Target, the divalent-cation tolerance protein CutA: MTVAAADVRIVLSTAGSREEAERIAHTLVEERLAACVNLAPGLTSIYRWQEKIESAEEVLLLIKTSARHLENLEAALKRLHSYEVPELLILRVESGSREYLDWLAGCLRPGI

Starting nanobody, numbered sequentially: QVQLQESGGGLVQAGGSLRLSCAASGSSISDLTAGWYRQAPGKQRELVAAIKTNGNTVYANSVKGRFTISRDNAANTVYLQMNSLKPEDTAVYYCNVGDLWGHSAAGKYWGQGTQVTVSS

In silico complex, binder last:
Amino acid sequence: MTVAAADVRIVLSTAGSREEAERIAHTLVEERLAACVNLAPGLTSIYRWQEKIESAEEVLLLIKTSARHLENLEAALKRLHSYEVPELLILRVESGSREYLDWLAGCLRPGI
Amino acid sequence: QVQLQESGGGLVQAGGSLRLSCAASGSSISDLTAGWYRQAPGKQRELVAAIKTNGNTVYANSVKGRFTISRDNAANTVYLQMNSLKPEDTAVYYCNVGDLWGHSAAGKYWGQGTQVTVSS
């Protein structure tokens, strides 16, 4: 199975705990909406909220998927996440090794 | 401004049940996401359950099927029904509410916590 890098997406999200991040990640992979989710703990988020600068400790979710899976991925992420409006940023992939991109595409839910 | 008071904690034998209550005062919480978190000694605070403004619920895998979050907007109160309790559930349980846009801590109000101890 061959996929062009332009079809690959990285989706960034955050969670307030390792347990939540793991639960979300496991479900996305089980449902074949993501090929892989990297979890990066030790994240300090600094943001403005209601005219105050606040901080929180979070876990970064780096989600590897494809463009055609984005609609279902976004729906699943919103359903699974405890936040009312979770972080959901989508990045295009410029390039990658063929073998890795082929593996990624094979992990995802078939179009049929 | 919202103030939260948890109650219903205590000592219980494994297999038992407790119902935690979180009474809110100051303002209505009907338009806010509500949740329960817990922290055991030496561990990070973790999500147990959340109930969103649309009624959707989210549970930690470790409590799914045993715990139920609910709210009574008329009573301005959030509940956690805890069944089939295990020693691993021993922790201080914290209620929180807030507008959770993008980050867990944004706009949140926290209670003082209630101790739950599950003996074997």

All structures and outcomes here are a model's predictions, plausible but untested by experiment.

## Step 1

What H103->L with S104->D does to predicted binding, relative to the template (the best design so far, initially the starting nanobody), is reduce it sharply. In the binder's CDR3, H103 lies against target S45 and Y47 and hydrogen-bonds to E58, while binder S104 engages target Y83. The variant cannot be placed reliably. Losing histidine's bond and adding a carboxylate near acidic residues may both hurt.

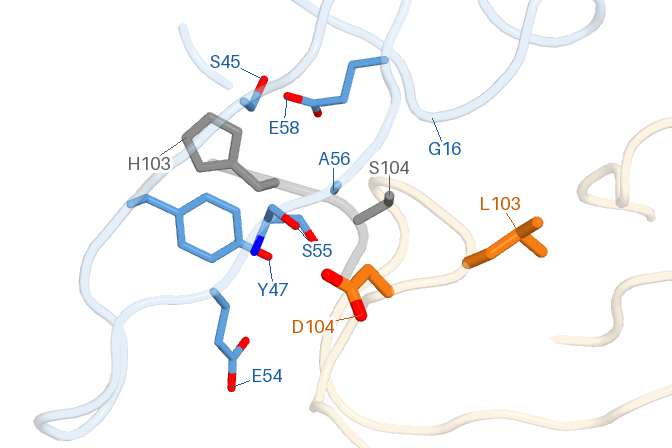
H103->L and S104->D overlaid on the template pose near target Y47 and E58, with old side chains gray, new ones orange and target residues blue. Each close-up shows one of several predicted models, with close polar atoms joined by dashes; the text goes by what most predictions agree on, which may be fewer bonds.

## Step 2

The binder is changed by K52->E and G102->I, and severe impairment of predicted binding follows. In CDR2, K52 hydrogen-bonds to the target backbone at K78, H81 and Y83, while binder G102 pairs with target V85's backbone. No dependable pose emerges, perhaps because glutamate cannot donate lysine's bonds to carbonyls.

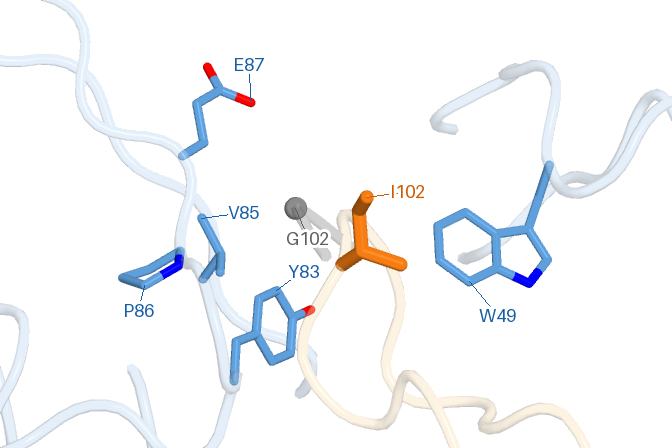
G102->I overlaid on the template pose beside target Y83 and V85.

## Step 3

G102->F with A105->H, compared with the template, is predicted to preserve affinity. Binder F102 keeps the backbone bond to target V85 and adds packing against V85 and W49. Binder H105 also reaches target W49, where alanine only grazed nearby residues. The extra aromatic contact brings no evident benefit, and the template stays.

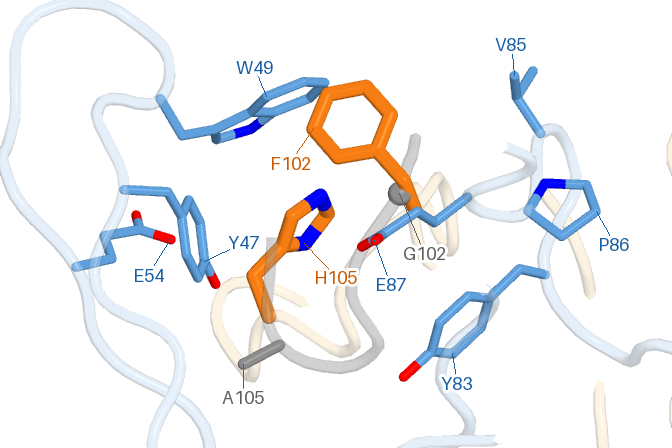
G102->F and A105->H with target W49 and V85.

## Step 4

What T33->S, D99->T and L100->P do to modelled binding is essentially nothing, so none is kept. Binder position 33, in CDR1, loses its hydrogen bond to target E84, and position 99 shifts its packing from target W49 to E84. Proline, lacking an amide hydrogen, retains the backbone bond to target V85 but loses the one to E84, along with the Y83 packing. These contacts appear negotiable.

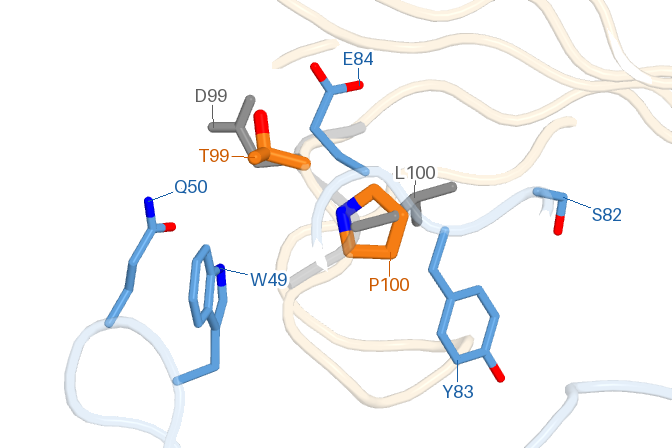
L100->P and D99->T with target W49, Y83 and E84.

## Step 5

The binder is changed by N56->I and G102->S, with no net effect on predicted binding. These positions lose their hydrogen bonds to the target backbone at R79 and V85, respectively. In possible compensation, binder K52 now rests against target E84 and binder D99 bonds to target Q50. The template is unchanged.

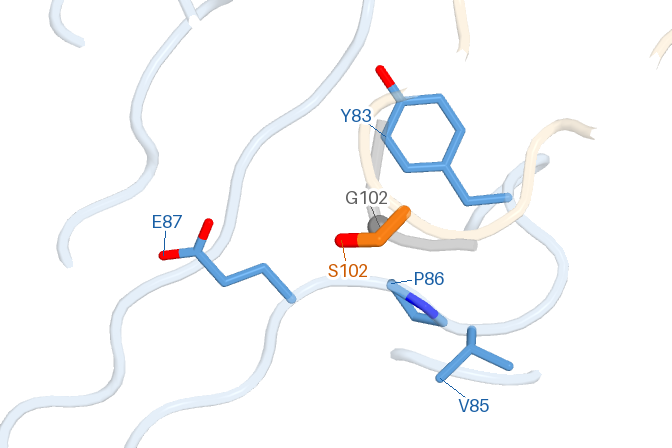
G102->S beside target V85, P86 and E87.

## Step 6

H103->Y with S104->Q is predicted to reduce affinity greatly. The template residues contact target E58 and Y83, respectively, but the variant has no trustworthy pose to compare. Larger side chains may crowd this site, even though both can form hydrogen bonds.

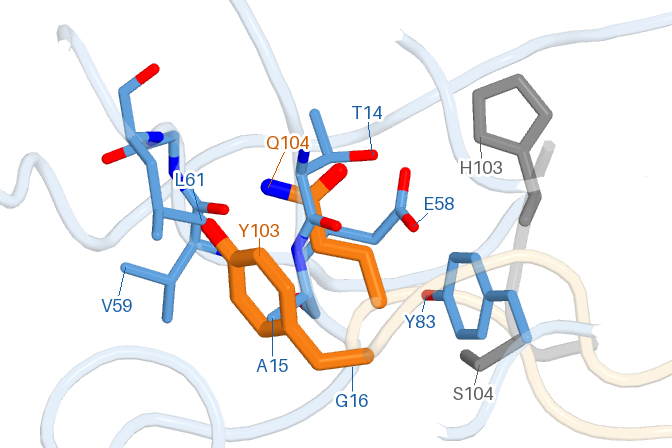
H103->Y and S104->Q overlaid on the template pose near target T14, E58 and Y83.

## Step 7

What K52->Y with G107->S does to computed binding is weaken it drastically, leaving the pose unresolved. Binder G107 only brushes target W49 and E54. Suspicion therefore falls more on losing lysine's three bonds to the target backbone, although the pair does not separate the effects.

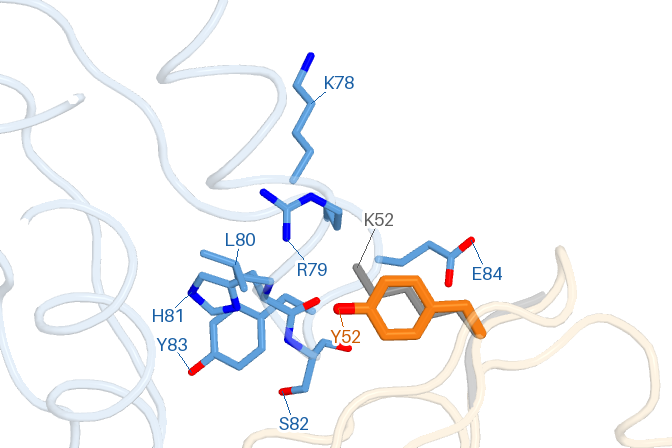
K52->Y overlaid on the template pose near target K78, H81 and Y83.

## Step 8

The binder is changed by T33->D, K52->Q and A106->Y. What follows is a large predicted loss of binding, without a credible pose. Aspartate could repel target E84, glutamine lacks lysine's charged tip, and tyrosine may not fit where alanine sits against target Y47 and W49.

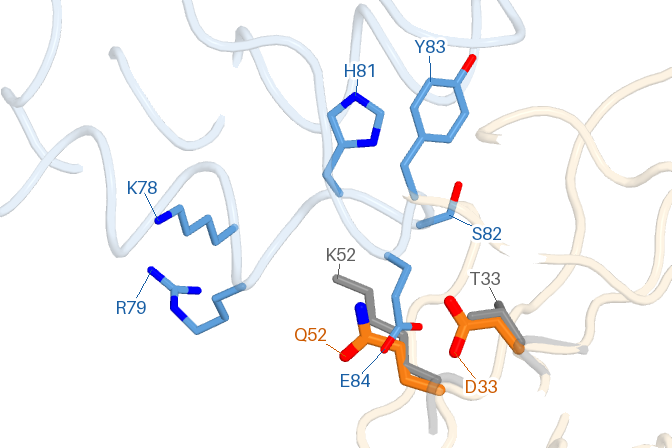
K52->Q and T33->D overlaid on the template pose near target H81 and E84.

## Step 9

W101->I with S104->I, compared with the template, is predicted to lower affinity steeply. Binder W101 leans on target W49 and V85, and binder S104 on target Y83. Two branched side chains might distort CDR3, but the variant's placement is too uncertain to tell.

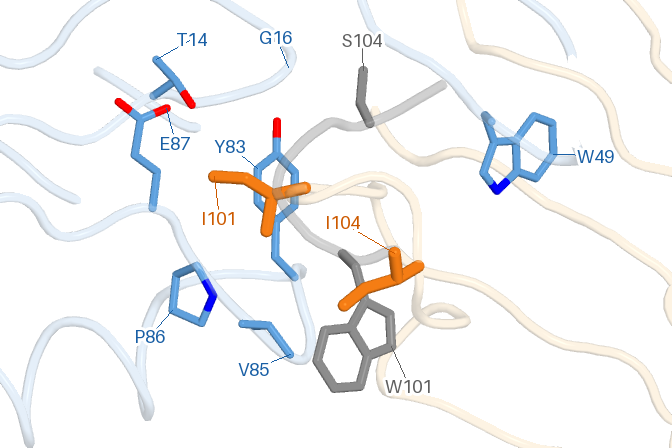
W101->I and S104->I with target W49, Y83 and V85.

## Step 10

What V58->D, D99->E and L100->I do to expected binding is reduce it severely. The original side chains rest against target S82, W49 and Y83, respectively, and no reliable pose replaces that arrangement. Putting a charge at valine's contact is one plausible cost.

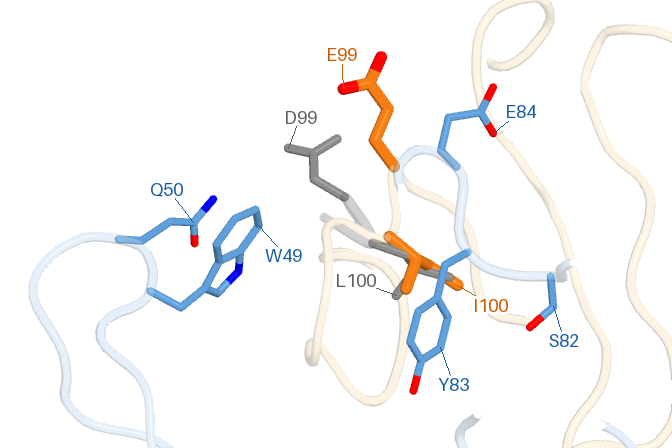
L100->I and D99->E with target W49, Y83 and E84.

## Step 11

The binder is changed by T33->S, G102->A and S104->R, and predicted binding is enhanced. Binder S33 and A102 keep the bonds to target E84 and V85. Arginine leaves target Y83 to lie along Y47 and W49 and form a salt bridge with E54, a natural fit for a long cationic side chain. Binder H103 also gains a bond to target T14 and contact with E87, while binder K52 meets target E84. All three mutations enter the template and share the credit.

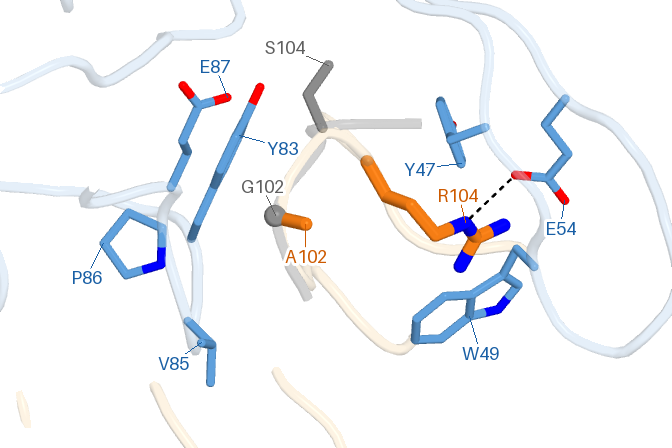
G102->A and S104->R with target Y47, W49, E54 and V85.

## Step 12

T53->A with A102->G, compared with the new template, is predicted to reduce affinity. Both positions keep their backbone bonds, but CDR2 loses threonine's side-chain hydrogen bond and packing with target E84. That loss, or a looser CDR3 with glycine, could explain the decline.

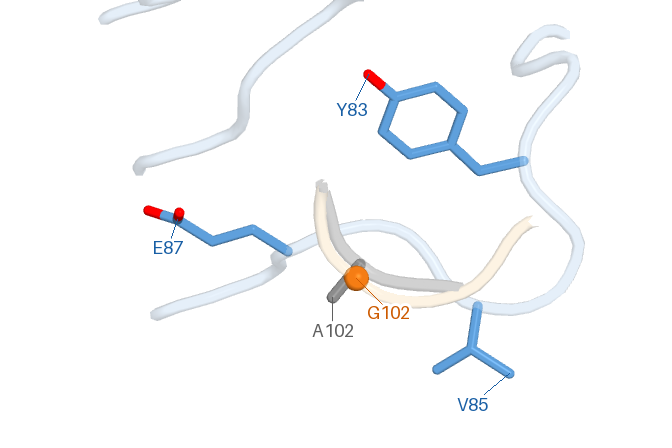
A102->G beside target Y83, V85 and E87.

## Step 13

What W101->F with A105->K does to predicted binding is improve it. Phenylalanine maintains tryptophan's contacts with target W49, E84 and V85. Lysine keeps alanine's contact with target Y83 and extends to hydrogen-bond with the backbone of G16 and E57. Those added bonds are the likelier source of the gain, and both mutations are carried forward.

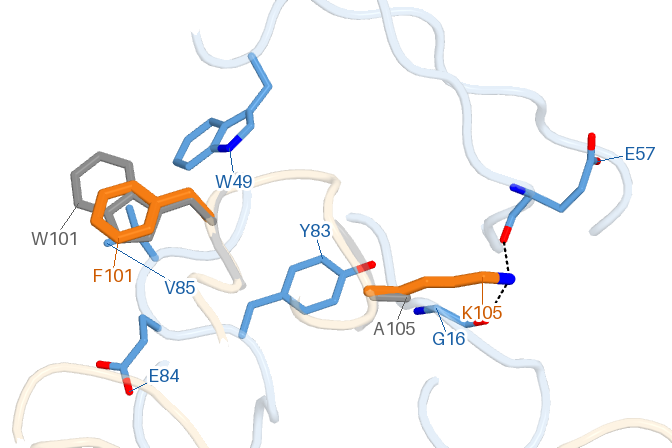
W101->F and A105->K with target G16, W49, E57 and V85.

## Step 14

The binder is changed by L100->F and A102->G, and modelled binding is impaired. The backbone bonds to target E84 and V85 persist, and phenylalanine adds contact with target Y83, so the contacts do not explain the drop. The glycine shared with step 12 suggests that alanine helps steady the loop.

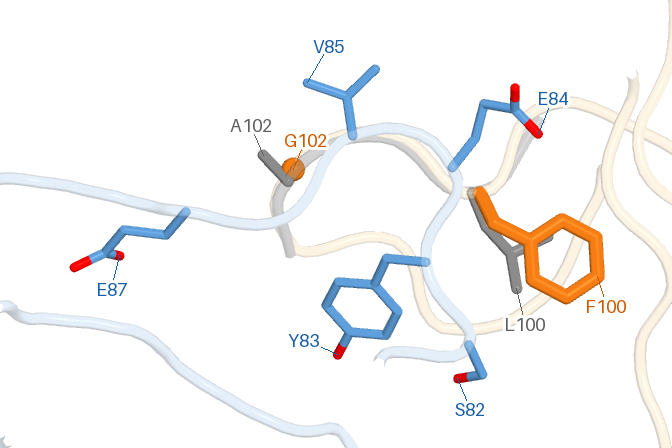
L100->F and A102->G with target Y83, E84 and V85.

## Step 15

L100->Y with K105->R is predicted to reduce affinity greatly. Tyrosine gains packing against target Y83. Arginine still bonds to target G16 and now touches A56, but loses the E57 bond and Y83 contact. Binder H103 also loses its bond to target T14. Positive charge alone seems insufficient here, although tyrosine may share the blame.

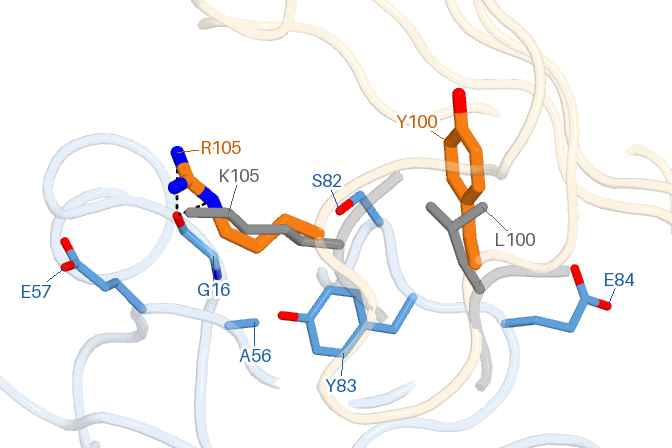
K105->R and L100->Y with target G16, A56, E57 and Y83.

## Step 16

What L100->R with F101->S does to computed binding is improve it. Arginine keeps the backbone bond to target E84 and settles against Y83. Serine still contacts target W49 and V85 and adds a hydrogen bond to V85's backbone, while binder S33 loses its bond to target E84. Since Y83 packing also appears in the poorer variants of steps 14 and 15, the new bond or arginine's charge may matter more. Both mutations join the template.

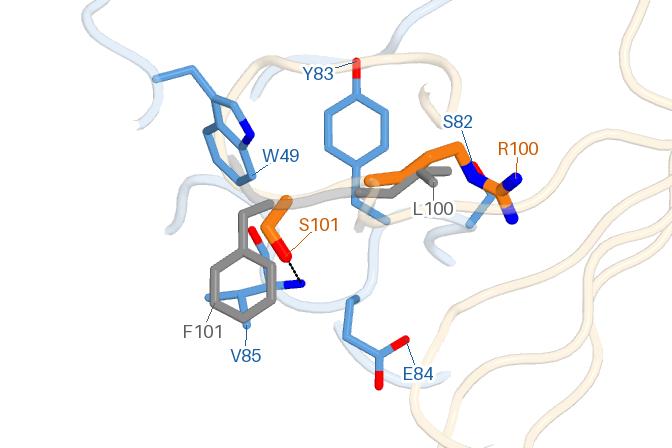
F101->S and L100->R with target W49, Y83 and V85.

## Step 17

The binder is changed by S101->F, R104->A and K108->S, and a large fall in predicted binding follows. Phenylalanine forfeits serine's bond to target V85. Alanine still touches target W49 but loses Y47 and the E54 salt bridge, probably a major cost. Binder S33 regains its bond to target E84, while binder H103 loses its bond to target T14. Binder position 108 makes no lasting contact either way.

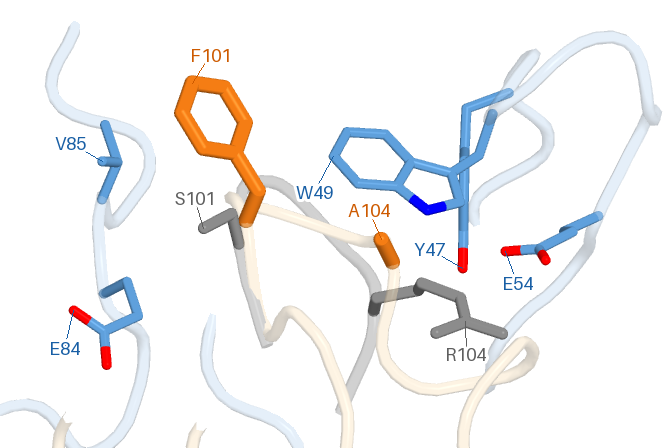
S101->F and R104->A with target Y47, W49, E54 and V85.

## Step 18

T53->R, H103->Y and R104->Y, compared with the template, are predicted to reduce affinity sharply. They replace the side chains that bond to target E84, T14, E58 and E54. Removing so many polar links probably undermines the interface, but without a dependable pose the damage cannot be apportioned.

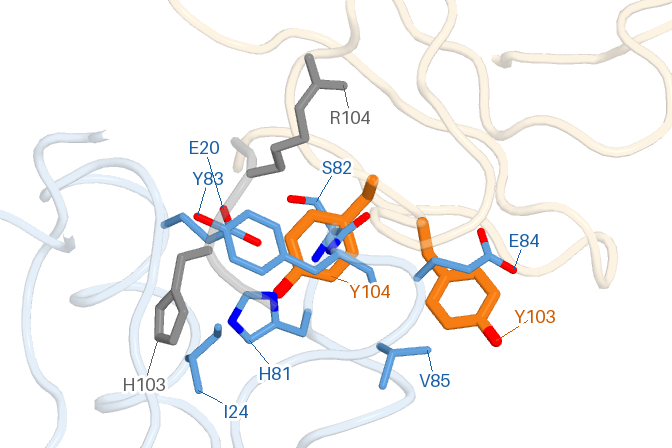
H103->Y and R104->Y overlaid on the template pose, with target H81, Y83 and E84.

## The resulting design

The best design comes from step 16 and is predicted to bind far better than the starting nanobody. It carries T33->S, L100->R, W101->S, G102->A, S104->R and A105->K.

Final sequence: QVQLQESGGGLVQAGGSLRLSCAASGSSISDLSAGWYRQAPGKQRELVAAIKTNGNTVYANSVKGRFTISRDNAANTVYLQMNSLKPEDTAVYYCNVGDRSAHRKAGKYWGQGTQVTVSS

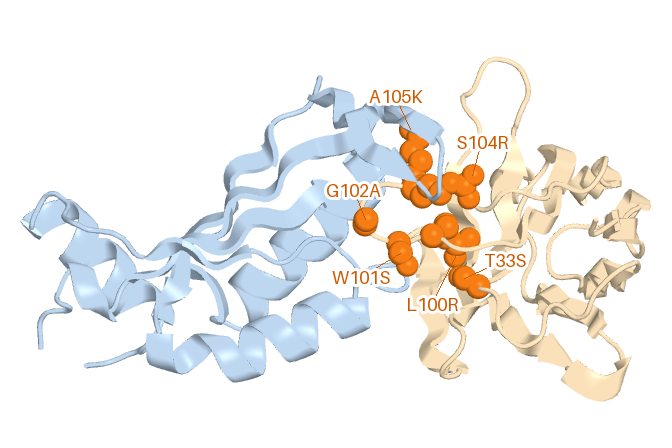
The final complex, with the target pale blue, the binder pale orange and side chains that differ from the start as orange spheres.

The predictions favor a polar, positively charged CDR3, though every position is judged from combined mutations. They favor arginine at binder position 104 for target Y47, W49 and E54, lysine at 105 for the target backbone at G16 and E57, and histidine at 103 for target T14 and E58. Binder R100, with small side chains at 101 (serine) and 102 (alanine), suits the target stretch from Y83 to V85. In CDR2, they favor keeping K52 as a donor to target backbone carbonyls and T53 as a hydroxyl partner for target E84.

Avoid replacing binder K52 or H103, since every variant that does so loses a reliable pose. New acidic side chains, and a return to glycine at 102, appear only in variants with weaker predicted binding. Extra aromatic bulk at binder positions 100, 102 or 105 adds contact without a predicted gain.